Student: The target is the archaeal small ribosomal subunit protein uS17. How does a helical minibinder settle on a site where greasy and aromatic side chains lie among so many positively charged lysines and arginines?

Target sequence: MPRKKTEKKGIEKDCGDRNCPFHGELSVRGSVLEGVVVSDKMDKTVIVERNYKIKLKKYERYRSKRSRIPAHNPPCINARTGDRVRIMECRKLSKTVNFVVIEKLE

Starting binder: SQFEKNYNDDMLMLKHMHSRADLEEMYRNHREMYDDFLREPGDDPEVQEFLRIEQRALDMIERAINQ

Predicted complex (target, then binder):
Amino acid sequence: MPRKKTEKKGIEKDCGDRNCPFHGELSVRGSVLEGVVVSDKMDKTVIVERNYKIKLKKYERYRSKRSRIPAHNPPCINARTGDRVRIMECRKLSKTVNFVVIEKLE
Amino acid sequence: SQFEKNYNDDMLMLKHMHSRADLEEMYRNHREMYDDFLREPGDDPEVQEFLRIEQRALDMIERAINQ
Repeated sequence: MPRKKTEKKGIEKDCGDRNCPFHGELSVRGSVLEGVVVSDKMDKTVIVERNYKIKLKKYERYRSKRSRIPAHNPPCINARTGDRVRIMECRKLSKTVNFVVIEKLE
Repeated sequence: SQFEKNYNDDMLMLKHMHSRADLEEMYRNHREMYDDFLREPGDDPEVQEFLRIEQRALDMIERAINQ
């Protein structure tokens, strides 16, 4: 997955963000988390909400977990409120930001 | 299992959480879900696996709150 980051960009030029995992020097690690952007009001930072359902088939019950994670939003991805995104762990970029958006989903 | 993957994702998030308010919210959300499924009468192994794994999550979050 990380081995294809430059191929997936299709961008003619560098986005100029040194904290971009594709155009900058930011290394990413660990598992990929998925969520939906619920806030894009901060400069180059989004709040991603993870919401997944746990279905117990015998009881046909759904229960969701919700959590919010601040993540760096590279300009070349430019995730906005409502977008589904993938994020990965990176070095601490600020007091609360330890994740970066790596991909915008449909 | 979906429960183990969800647990691992939860622990990754917990690793980077510092706010007591955020930790308490996480605990509350997990506790509500645990209590909801605990009320189900059941010998269902799937429910028991969920409860066991979710109890570990609750323990870990509680430890983080108390640190």

Tutor: It has to cover nonpolar surface while leaving those charges access to water or a partner. Every structure and binding outcome here is predicted, not measured.

Student: True or false: in the first trial, N6M with F37V would outperform the starting design.

Tutor: False, they are predicted to tie, so neither substitution is kept. In the binder's first helix, Met6 lies against target Tyr52, as asparagine does. In the second helix, Val37 retains target Leu56 but loses Arg63, suggesting that phenylalanine's extra reach adds little here.

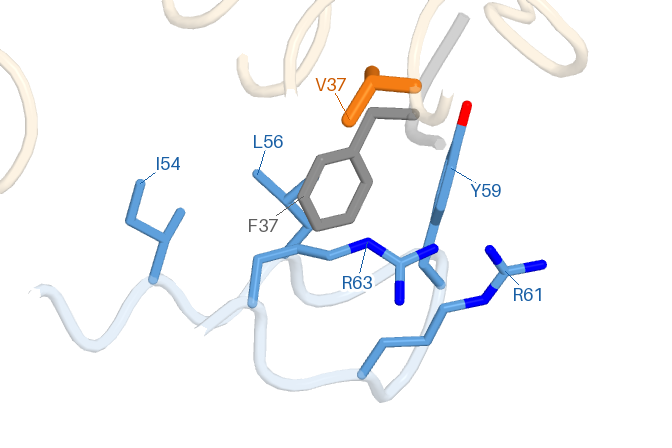
F37V, with the old side chain gray, the new one orange, and target residues including Leu56 and Arg63 blue. Each close-up shows one of several predicted models, with close polar atoms joined by dashes; a bond that most other predictions lack is treated as absent in the text.

Student: Does K15R with N29R make the binder stick better?

Tutor: No, predicted binding is worse. Binder Lys15 forms a salt bridge with target Glu89, while binder Asn29 only grazes target Arg66. The variant cannot be placed reliably, so its contacts offer no explanation.

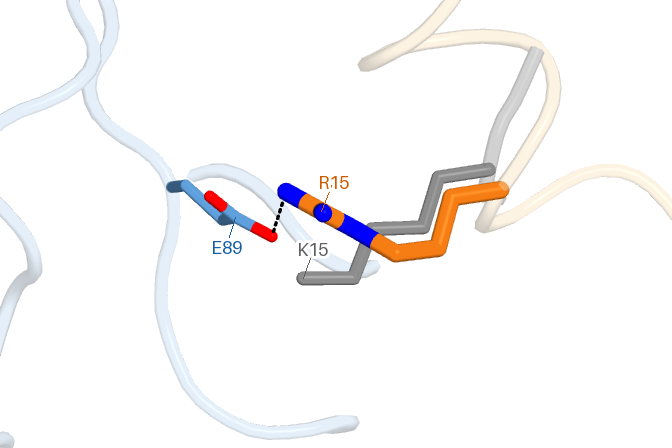
K15R beside target Glu89.

Student: Is binding impaired by D43A?

Tutor: No, it is predicted to be preserved, and the starting design stays. Asp43, in a binder loop, merely brushes target Lys58. Alanine makes no lasting contact, and binder Asp44 also leaves that lysine, apparently at little cost.

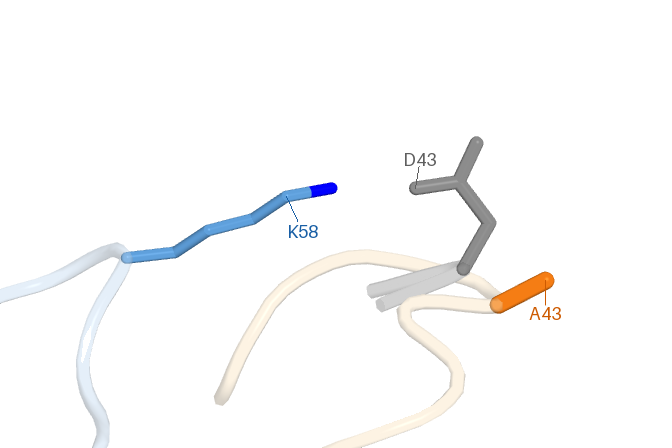
D43A near target Lys58.

Student: In what direction, if any, would H30R move binding?

Tutor: Downward, by prediction. His30, in the binder's second helix, rests against target Lys65. Arginine would bring positive charge beside that lysine, so repulsion is plausible, though there is no dependable pose to show it.

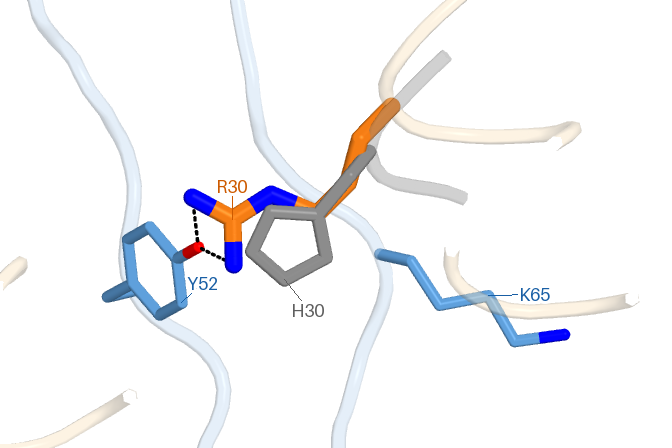
H30R with target Tyr52 and Lys65.

Student: True or false: F37Y would outperform the best design so far.

Tutor: True, it is predicted to bind better and is carried forward. Binder Tyr37 keeps phenylalanine's contacts with target Leu56 and Arg63 and adds Tyr59. Binder Glu40 gains a backbone hydrogen bond to that target tyrosine, although salt bridges to target Arg61 and Lys65 are lost. A ring with a polar tip may suit this partly greasy, partly polar patch.

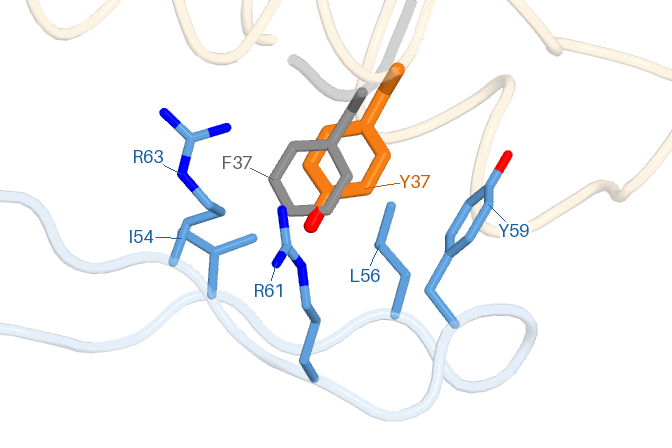
F37Y among target Leu56, Tyr59 and Arg63.

Student: Does Y37D improve the binder's grip?

Tutor: No, predicted binding is far worse, and no convincing pose emerges. Aspartate removes the ring that meets target Leu56, Tyr59 and Arg63. Negative charge probably cannot replace that packing, even near an arginine.

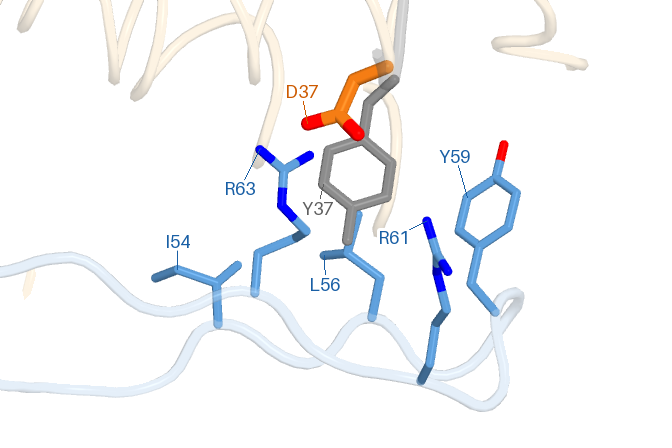
Y37D laid onto the earlier design's pose, with target Leu56, Tyr59 and Arg63.

Student: Is binding impaired by M13T with N29T?

Tutor: Yes, severely, in the prediction. Binder Met13 reaches from the first helix to target Leu33, Arg50, Ser67 and Ile69, whereas binder Asn29 hardly meets the target. Short, branched threonine may fill that space poorly and weaken either helix, but the variant has no reliable placement and neither substitution is tested alone.

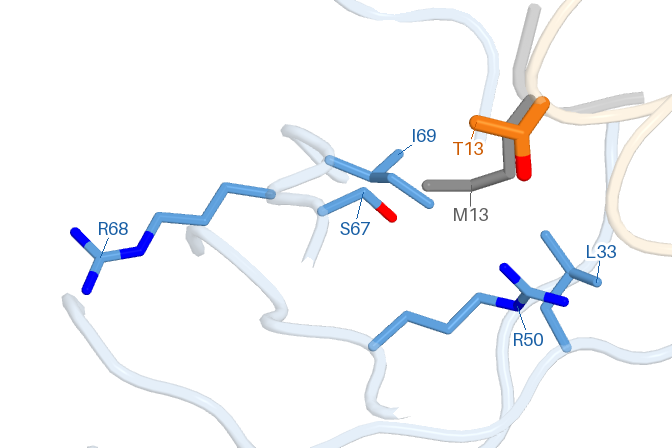
M13T facing target Leu33, Arg50, Ser67 and Ile69.

Student: Which way, if any, would H16K move binding?

Tutor: Sharply downward, by prediction. His16, in the binder's first helix, hydrogen bonds to target Glu89 and lies against Asn98 and Phe99. A long, charged lysine may fit badly there, although the variant's position is too uncertain to tell.

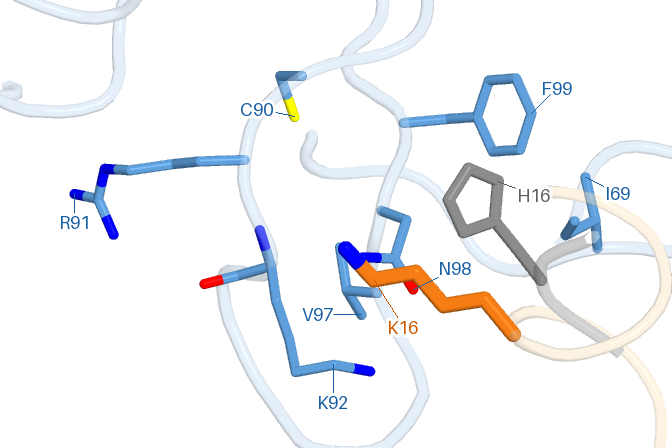
H16K laid onto the earlier design's pose, near target Arg91, Lys92, Asn98 and Phe99.

Student: True or false: D36Q would beat the best design so far.

Tutor: False, it is predicted to fall far short. Asp36, in the binder's second helix, forms a salt bridge with target Arg63. Neutral glutamine only skims target Arg61, and binder Tyr37 loses its contact with target Arg63 too. The charge pair may also hold the arginine against the ring.

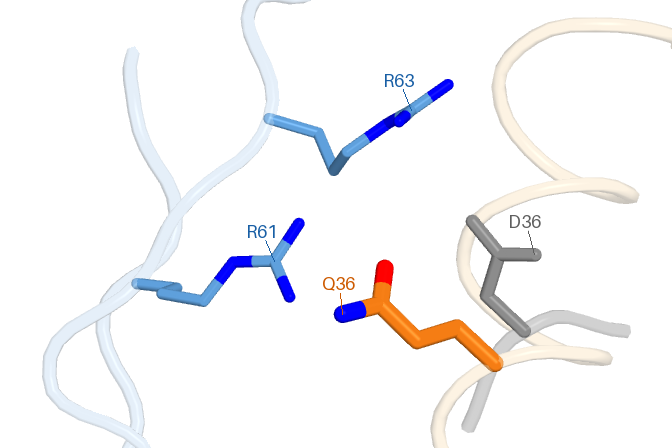
D36Q beside target Arg61 and Arg63.

Student: Does N6H with Y37L make the binder stick better?

Tutor: No, modelled binding is worse. Binder His6 keeps target Tyr52 and adds Ile54, but binder Leu37 holds only target Leu56, giving up Tyr59 and Arg63. Losing the ring is a likely cause, though this trial cannot separate the substitutions.

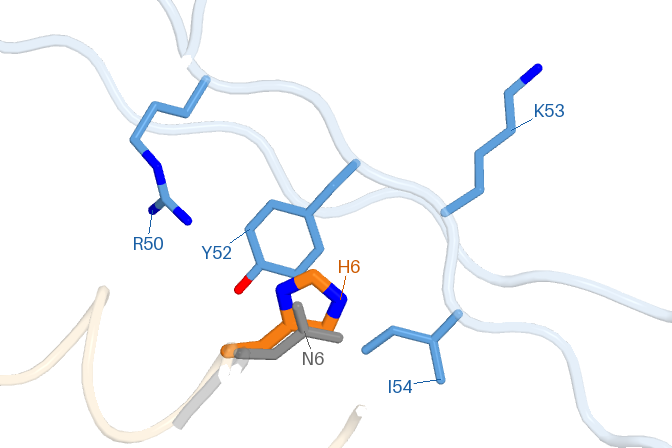
N6H near target Tyr52 and Ile54.

Student: Is binding impaired by H16G with E40D?

Tutor: Not at all; it is predicted to be enhanced, and both substitutions join Tyr37 in the binder. Gly16 gives up histidine's hydrogen bond to target Glu89, but its neighbours engage: binder Met17 meets target Ile69, while binder Lys15 and His18 hydrogen bond to target Asn98. Glycine may let this helix end rearrange. In the binder's loop, Asp40 adds a backbone hydrogen bond to target Lys58 alongside that to Tyr59. Either change could be responsible.

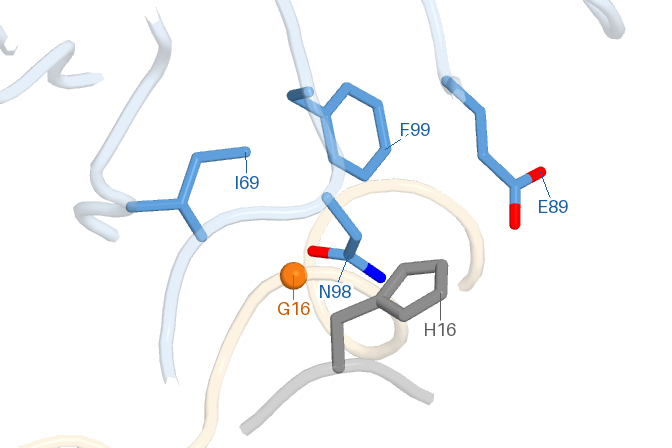
H16G with target Ile69, Glu89, Asn98 and Phe99.

Student: In what direction, if any, would F3V with E54I move binding?

Tutor: Steeply downward, in the prediction, with no trustworthy pose. Binder Phe3 covers target Leu56, and binder Glu54, in the third helix, pairs with target Lys65. Shrinking the first and removing the second's charge could both contribute.

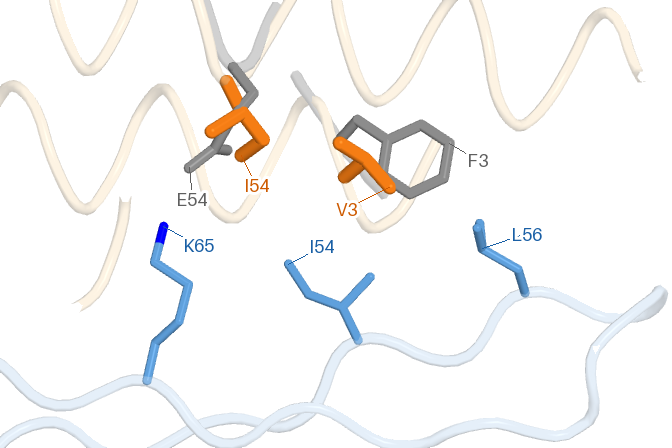
F3V and E54I with target Ile54, Leu56 and Lys65.

Student: True or false: Q2E with M60R would outperform the best design so far.

Tutor: True, predicted binding improves, and both are kept. Binder position 2 shifts from grazing target Lys55 to grazing Lys53, and position 60, in the third helix, has no stable contact before or after. Glutamate may suit the nearby positive charge, but the contacts do not explain the gain.

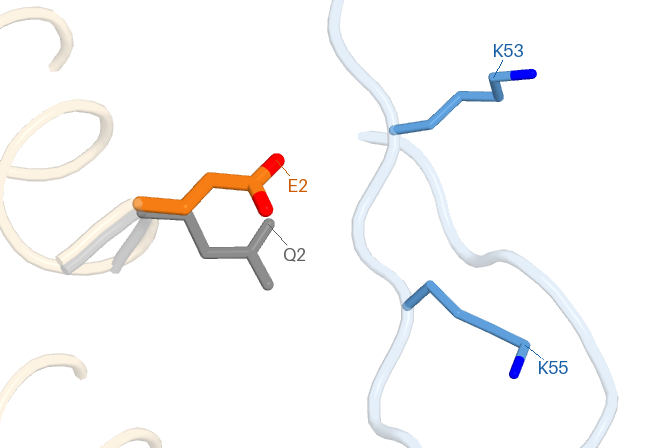
Q2E near target Lys53 and Lys55.

Student: Does N6Y with E46W strengthen binding?

Tutor: No, it is predicted to become far worse. Binder Tyr6 gains target Ile54 but loses asparagine's hydrogen bond to target Arg50. In the third helix, Trp46 still touches target Leu56 and Lys57 but loses glutamate's hydrogen bond to the Lys57 backbone. Added bulk seems a poor exchange for those polar links.

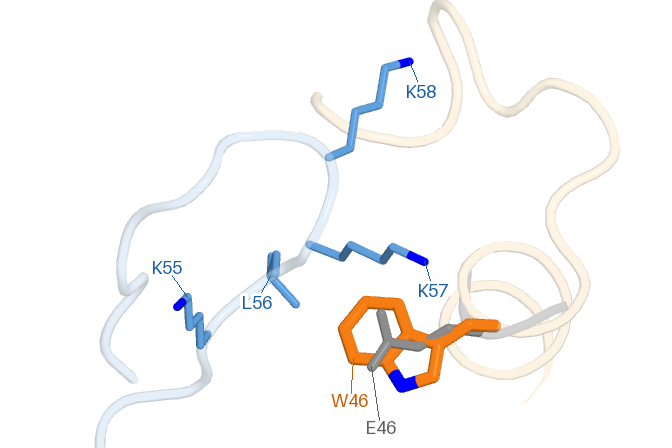
E46W beside target Leu56 and Lys57.

Student: Is binding impaired by Y37F with D40E?

Tutor: Yes, restoring these starting residues impairs predicted binding. Binder Phe37 loses target Tyr59, and binder Glu40 leans on that tyrosine without aspartate's backbone hydrogen bonds to target Lys58 and Tyr59. Together they appear to loosen the hold on this target loop.

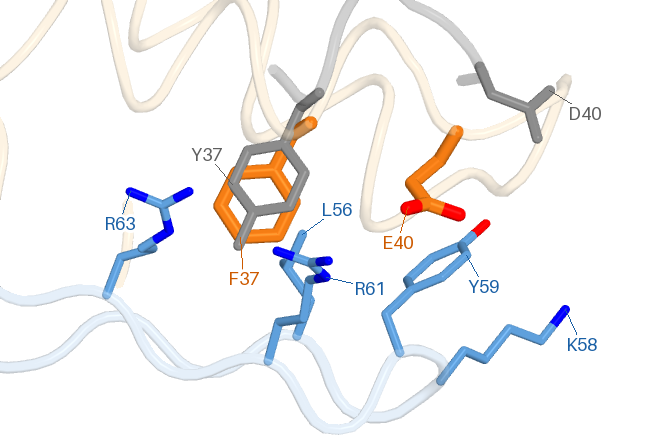
Y37F and D40E with target Leu56, Lys58, Tyr59 and Arg63.

Student: Which way, if any, would D36Q with F50L move binding?

Tutor: Far downward, by prediction. Binder Gln36 loses aspartate's salt bridges to target Arg61 and Arg63, while Leu50, in the third helix, still meets target Ile54 and Leu56. Since D36Q alone is very costly in an earlier design, the lost charge is the likelier cause.

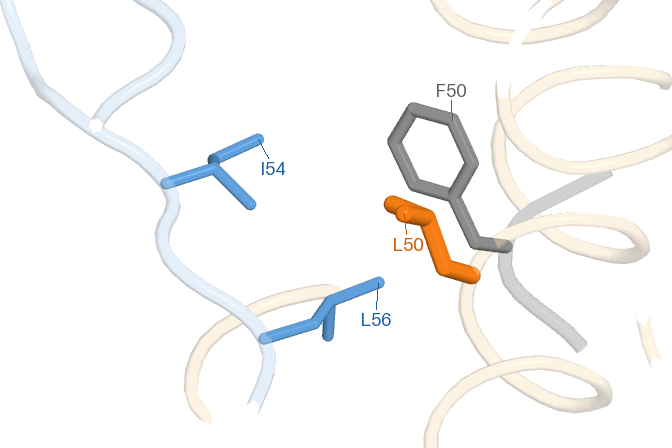
F50L against target Ile54 and Leu56.

Student: Which design comes out best overall?

Tutor: The one carrying Q2E, H16G, F37Y, E40D and M60R. It is predicted to bind far better than the start, with a confidently modelled interface.

Final binder: SEFEKNYNDDMLMLKGMHSRADLEEMYRNHREMYDDYLRDPGDDPEVQEFLRIEQRALDRIERAINQ

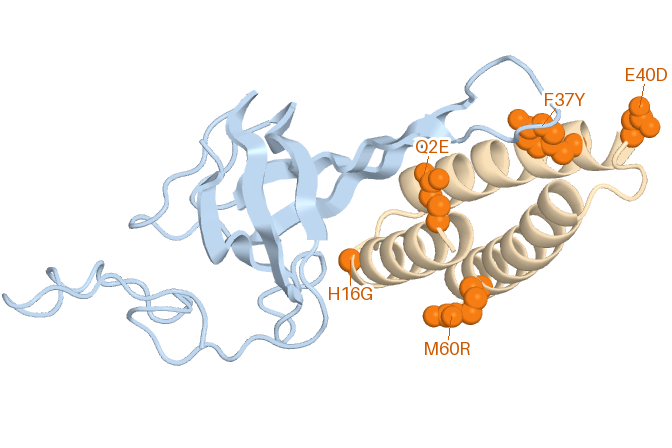
The whole final complex, with the target pale blue, the binder pale orange, and side chains that differ from the start as orange spheres.

Student: So what does this target want from a binder?

Tutor: The predictions favor acidic side chains aimed at its positive charges: binder Asp36 at target Arg61 and Arg63, binder Glu54 at target Lys65, and binder Asp9 and Asp10, both untested, at target Arg50. Nonpolar packing lies between them, with binder Met13 on target Leu33 and Ile69, and binder Phe3, Met33 and Phe50 around target Ile54 and Leu56. At binder position 37, tyrosine does best of the residues tried.

They also favor hydrogen bonding through binder Asn6, Asp40 and Glu46, and binder Lys15 paired with target Glu89. Glycine at binder position 16 is favored together with Asp40, as is Glu2 together with Arg60.

They argue against arginine at binder position 30, lysine at 16, aspartate at 37 and neutralizing Asp36. Less certainly, because the substitutions come in pairs, they discourage shortening binder Met13 or Phe3, or trading polar links for greasy bulk.